# A nanobody against ribosomal RNA large subunit methyltransferase H

The target was bacterial ribosomal RNA large subunit methyltransferase H.

Target sequence: MKLTLLQIGKTKDKWLLEGISEYRKRISAFAKFDIIELPDESIKHSGNAESVKAKEASTILKYIKPEDYVILLDEQGEQKNSLEFADFLISLSERKNVVFITGGVFGVDKSIRQRANSILSLSKFTFTHRLVRLILCEQIYRALTIINNRNYHK

Starting nanobody (VHH), numbered sequentially along the chain: QVQLQESGGGLVQAGGSLRLSCAASGNSFSLKAVGWYRQAPGKEREFVAGISAIGRTKYADSVKGRFTISRDNAKNTVYLQMNSLKPEDTAVYYCAVDRGGTKWTVGNVDYWGQGTQVTVSS

All structures and binding effects described here were inferred by computation, and none was measured.

## 1. Tryptophan in place of Leu31

Leu31, in the binder's CDR1, rested against the target's Ile90. With tryptophan there, the mutant was predicted to come out behind its parent, the starting design. It could not be placed reliably on the target, perhaps because the rigid indole ring was too bulky for the space beside Ile90.

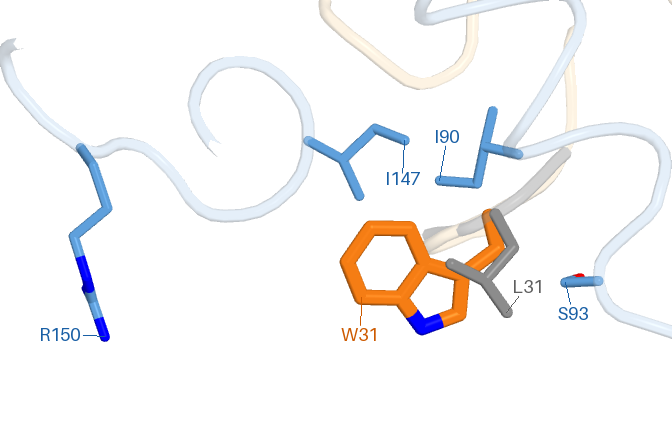
Tryptophan in place of Leu31 near target Ile90, Ser93, Ile147 and Arg150, with the old side chain gray, the new one orange and target residues blue. Each close-up shows one of several predicted models, with close polar atoms joined by dashes; a bond that most other predictions lack is treated as absent in the text.

## 2. Arginine in place of Ser28

Ser28, also in CDR1, only grazed the target's Glu94. When it came to arginine here, predicted binding stayed about where it was, and the parent was kept. Arginine also just brushed Glu94, so the opposite charges apparently yielded no stable salt bridge.

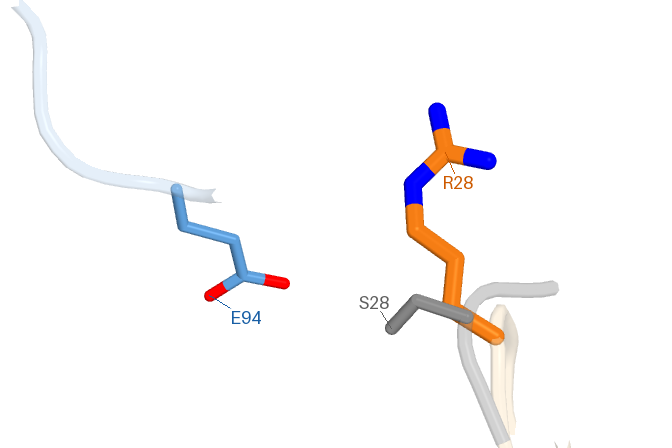
Arginine in place of Ser28, with target Glu94.

## 3. Leucine in place of Arg56

Arg56, in CDR2, lay against the target's Leu83 and Glu84 and formed a salt bridge with its Asp87. The leucine mutant showed far poorer predicted binding and was dropped. No dependable binding arrangement emerged. Leucine offered a hydrophobic surface but no charge, which suggested that packing alone could not stand in for the bridge.

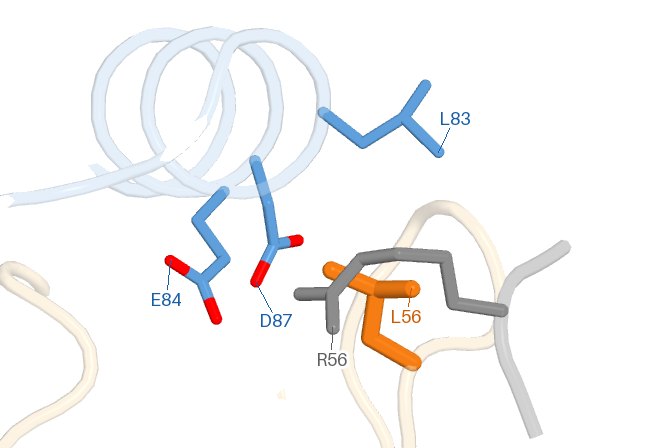
Leucine in place of Arg56, with target Leu83, Glu84 and Asp87.

## 4. Glutamate in place of Arg56

This replacement reversed the charge of the same arginine, the partner of target Leu83, Glu84 and Asp87. Once it was made, the binder was expected to bind far worse, so Arg56 stayed. The mutant's position on the target was uncertain. Besides removing the salt bridge, glutamate would have brought a negative charge toward two acidic residues, probably repelling them.

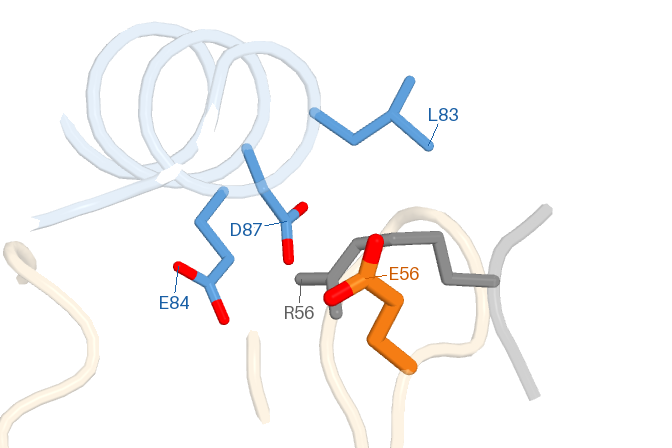
Glutamate in place of Arg56, with target Leu83, Glu84 and Asp87.

## 5. Isoleucine in place of Leu31

Here the binder's leucine next to target Ile90 was exchanged for its isomer. The mutant roughly kept its predicted affinity, and the parent was retained. Isoleucine sat against Ile90 as leucine had, so a medium-sized aliphatic side chain seemed to serve with either branching.

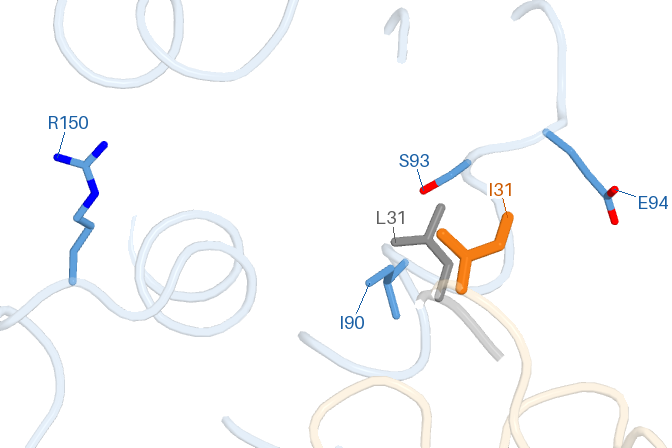
Isoleucine in place of Leu31, with target Ile90, Ser93, Glu94 and Arg150.

## 6. Tyrosine in place of Ser28

The binder's Ser28 had only a glancing contact with target Glu94. Introducing tyrosine brought a decline in predicted binding, and the mutant was set aside. It gave no trustworthy model of the complex. Since the long arginine had been tolerated, the trouble may have been the ring's rigidity more than its size.

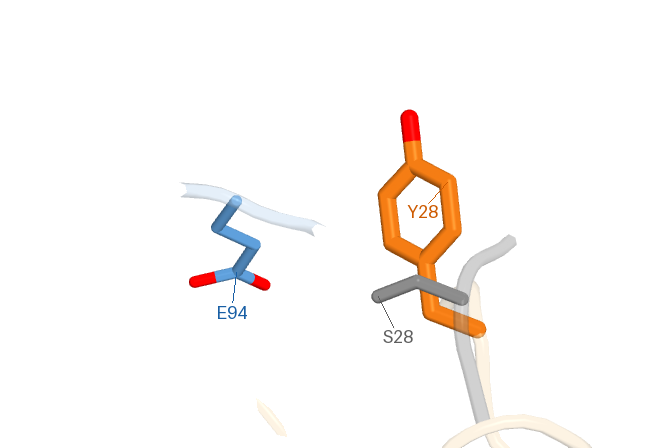
Tyrosine in place of Ser28, with target Glu94.

## 7. Leucine in place of Ile54, aspartate in place of Gly100 and asparagine in place of Thr102

Ile54, in CDR2, lay against the target's Leu83, Asp87 and Ile146. In CDR3, Gly100 skimmed target Asp87 and Ser91, while Thr102 had no lasting contact. Tested together, the replacements were predicted to come out far ahead, and this mutant became the parent.

Leu54 gave up Leu83 but packed against Ala86, Asp87, Ile90 and Ile146, and made a backbone hydrogen bond to Asp87. Asp100 leaned on the target's Phe88. Asn102 met Glu84 and hydrogen-bonded to its backbone, and the binder's unchanged Lys103 gained a salt bridge with target Glu78. Leucine's shape may have suited the largely hydrophobic patch, while CDR3 probably widened the interface. No replacement was tested alone, so the credit could not be divided.

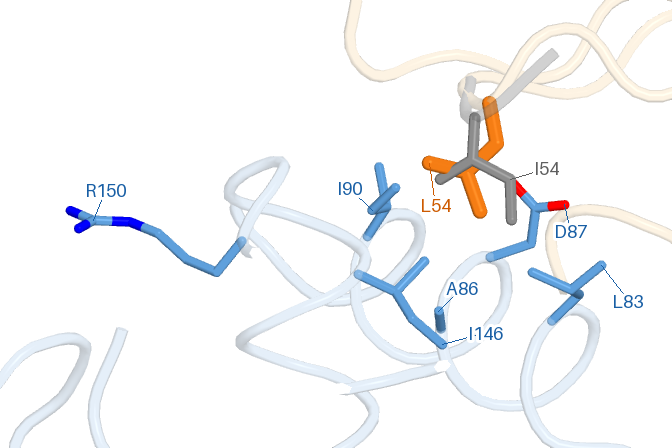
Leucine in place of Ile54, with target Leu83, Ala86, Asp87, Ile90, Ile146 and Arg150.

## 8. Alanine in place of Leu31, glutamine in place of Asn102 and asparagine in place of Lys103

In the parent, Leu31 met target Ile90, Asn102 lay against Glu84 and bonded to its backbone, and Lys103 paired with Glu78. With this combination, predicted binding got much worse, and none of it was kept.

Ala31 hardly reached Ile90, and Asn103 hardly reached Glu78. Gln102 kept the bond to the Glu84 backbone and added one to target Lys80, but no longer packed against Glu84. The binder's Asp100 also left Phe88. The lost packing and salt bridge probably outweighed the new hydrogen bond.

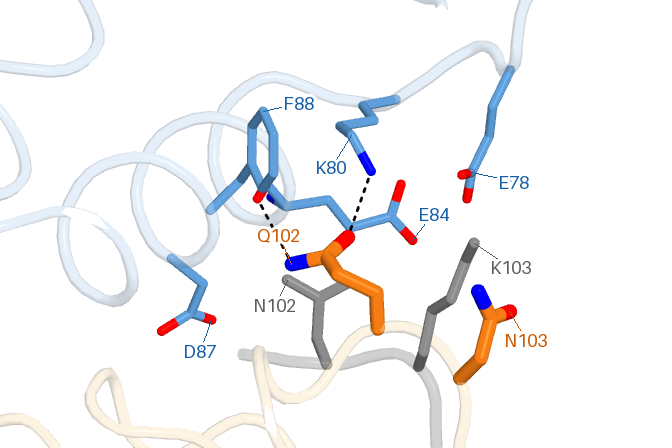
Glutamine in place of Asn102 and asparagine in place of Lys103, with target Glu78, Lys80, Glu84, Asp87 and Phe88.

## 9. Glutamate in place of Ser28, lysine in place of Ser52 and serine in place of Asn102

In the current parent, Ser28 hydrogen-bonded to target Glu94, CDR2's Ser52 to Asp87, and Asn102 to the Glu84 backbone. The mutant showed much poorer predicted binding and was discarded. Its placement was unreliable. Glu28 might have repelled Glu94, Lys52 might have been too long for serine's spot, and Ser102 too short to reach Glu84, but these effects were not separated.

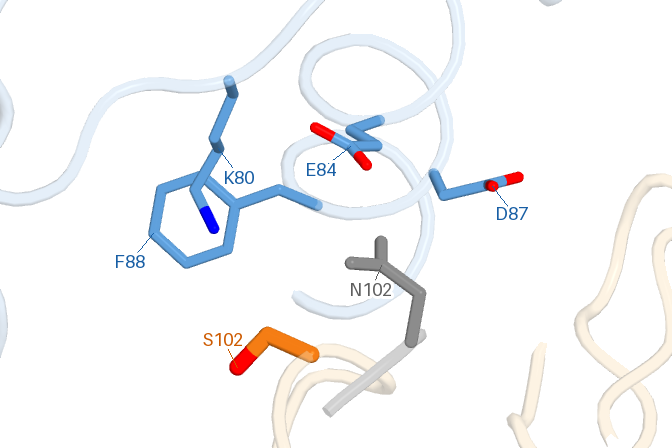
Serine in place of Asn102, with target Lys80, Glu84, Asp87 and Phe88.

## 10. Glutamine in place of Arg56 and arginine in place of both Asp100 and Asn102

Arg56 bridged to target Asp87, Asp100 rested on Phe88, and Asn102 engaged Glu84. With these replacements made, the binder was expected to bind far worse, and the parent stood. No convincing complex was obtained. Losing Arg56 could have been enough, as in mutants 3 and 4, so little could be concluded about the CDR3 arginines.

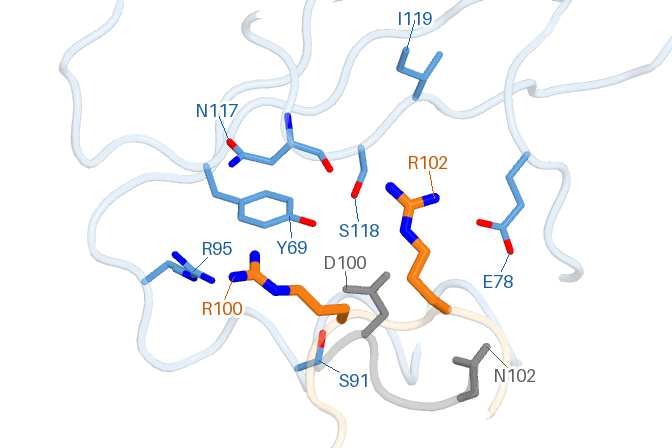
Arginine in place of Asp100 and Asn102, laid onto the parent's pose, with target Tyr69, Glu78, Ser91, Arg95, Asn117, Ser118 and Ile119.

## 11. Lysine in place of Leu31

This replacement put a charged side chain where the binder's leucine touched target Ile90. The mutant lost predicted affinity and was not carried forward. Lys31 still lay against Ile90, and the binder's Ser28 now packed against Glu94. Lysine's flexible, charged chain was probably a poorer hydrophobic partner than leucine or isoleucine.

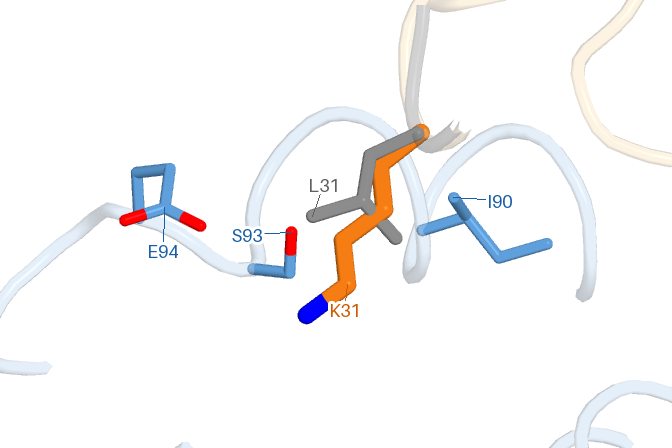
Lysine in place of Leu31, with target Ile90, Ser93 and Glu94.

## 12. Alanine in place of Ser28

The parent's Ser28 formed a hydrogen bond with target Glu94. Introducing alanine led to a decline in computed binding, so serine stayed. Ala28 made only faint contact with Glu94. The missing hydroxyl was a plausible cause, although arginine had matched serine in the starting design, where that bond was absent.

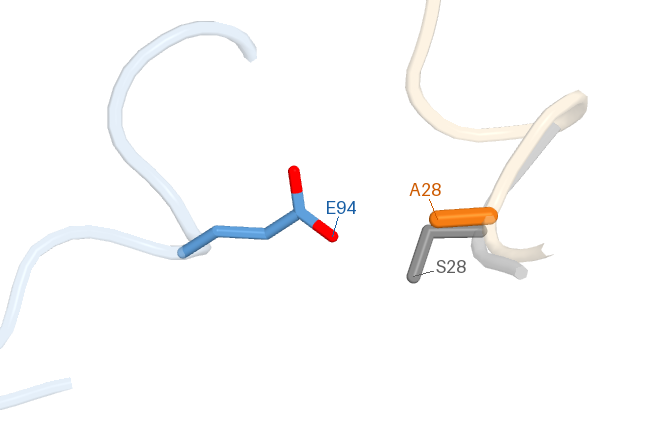
Alanine in place of Ser28, with target Glu94.

## 13. Glutamate in place of Asp98

Asp98, in CDR3, had no persistent contact with the target. The glutamate mutant was predicted to come out ahead and became the new parent. Glu98 made no persistent contact either, so the contacts did not explain the gain. An indirect effect on the loop's shape was one possibility.

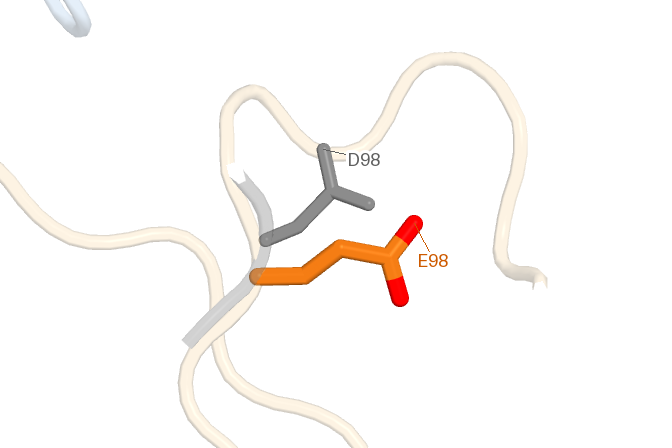
Glutamate in place of Asp98, with no target residue close enough to draw.

## 14. Arginine in place of Ser28

In the new parent, Ser28 no longer held a steady contact with the target. When it came to arginine on this background, predicted binding stayed about the same, and the parent was kept. As in mutant 2, Arg28 merely grazed target Glu94, which suggested that a positive charge added little here.

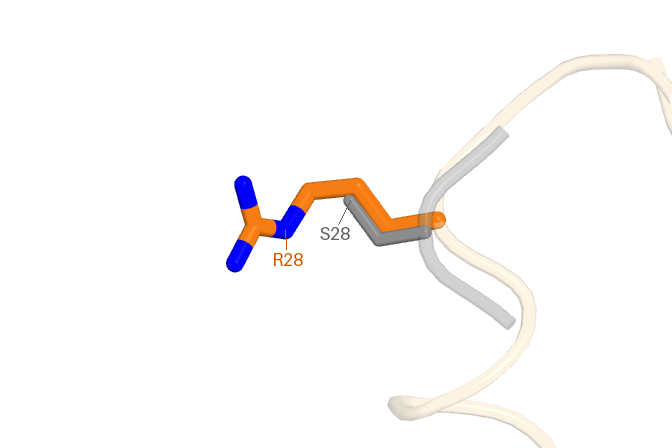
Arginine in place of Ser28, with no target residue close enough to draw.

## 15. Alanine in place of Leu31, tyrosine in place of Arg56 and serine in place of Arg99

Leu31 rested on target Ile90, Arg56 met Leu83, Glu84 and Asp87, and CDR3's Arg99 brushed Ser91. The mutant showed far poorer predicted binding and was dropped. It could not be positioned with confidence. Losing the salt bridge to Asp87 was again a likely cause, possibly compounded by alanine's short reach, but no replacement was isolated.

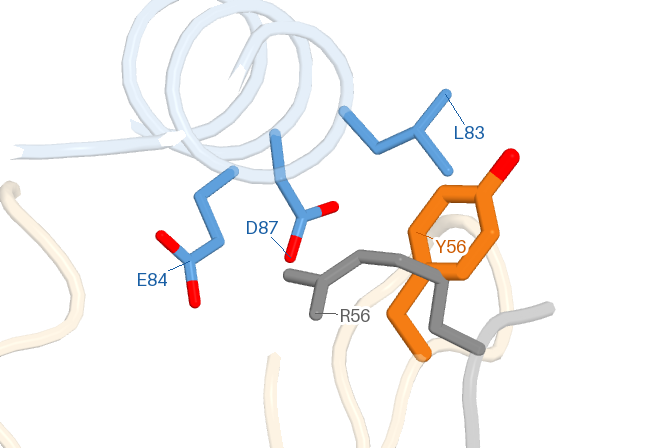
Tyrosine in place of Arg56, with target Leu83, Glu84 and Asp87.

## The final design

The best design was mutant 13, which carried Leu54, Asp100 and Asn102 from mutant 7 along with Glu98. It was predicted to bind far better than the starting design, and its interface was modelled with confidence.

Final sequence: QVQLQESGGGLVQAGGSLRLSCAASGNSFSLKAVGWYRQAPGKEREFVAGISALGRTKYADSVKGRFTISRDNAKNTVYLQMNSLKPEDTAVYYCAVERDGNKWTVGNVDYWGQGTQVTVSS

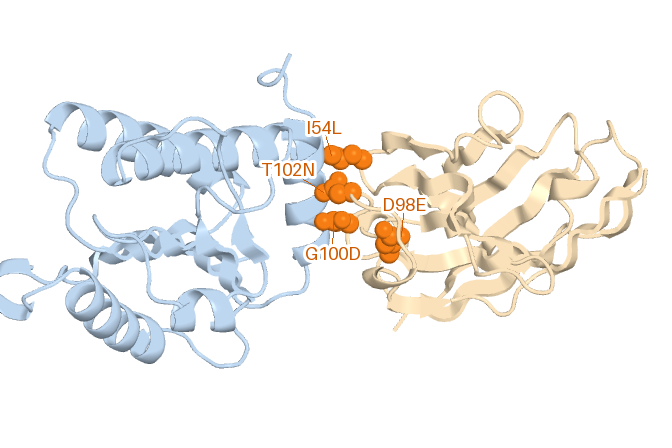
The final complex, with the target pale blue, the binder pale orange and side chains that differ from the start as orange spheres.

## What the predictions favored

The interface centered on the target's helical surface from Leu83 to Ile90, especially Asp87. The predictions favored arginine at binder position 56 to pair with that aspartate, supported by hydrogen bonds from Ser52 and the backbones of Ala53 and Leu54. They also favored modest aliphatic side chains around target Ile90: leucine or isoleucine at 31, alongside Ala53 and Leu54, the last also reaching Ala86 and Ile146.

At the edges, the best design paired Lys32 with target Glu94 and Lys103 with Glu78, and set Asp100 against Phe88 and Asn102 against Glu84, though none of these was tested singly. Glutamate was preferred to aspartate at 98 for reasons that remained unclear, and serine or arginine served at 28.

The predictions argued against tryptophan or lysine at 31, tyrosine or alanine at 28, and above all replacing Arg56, since every mutant that lacked it fared far worse.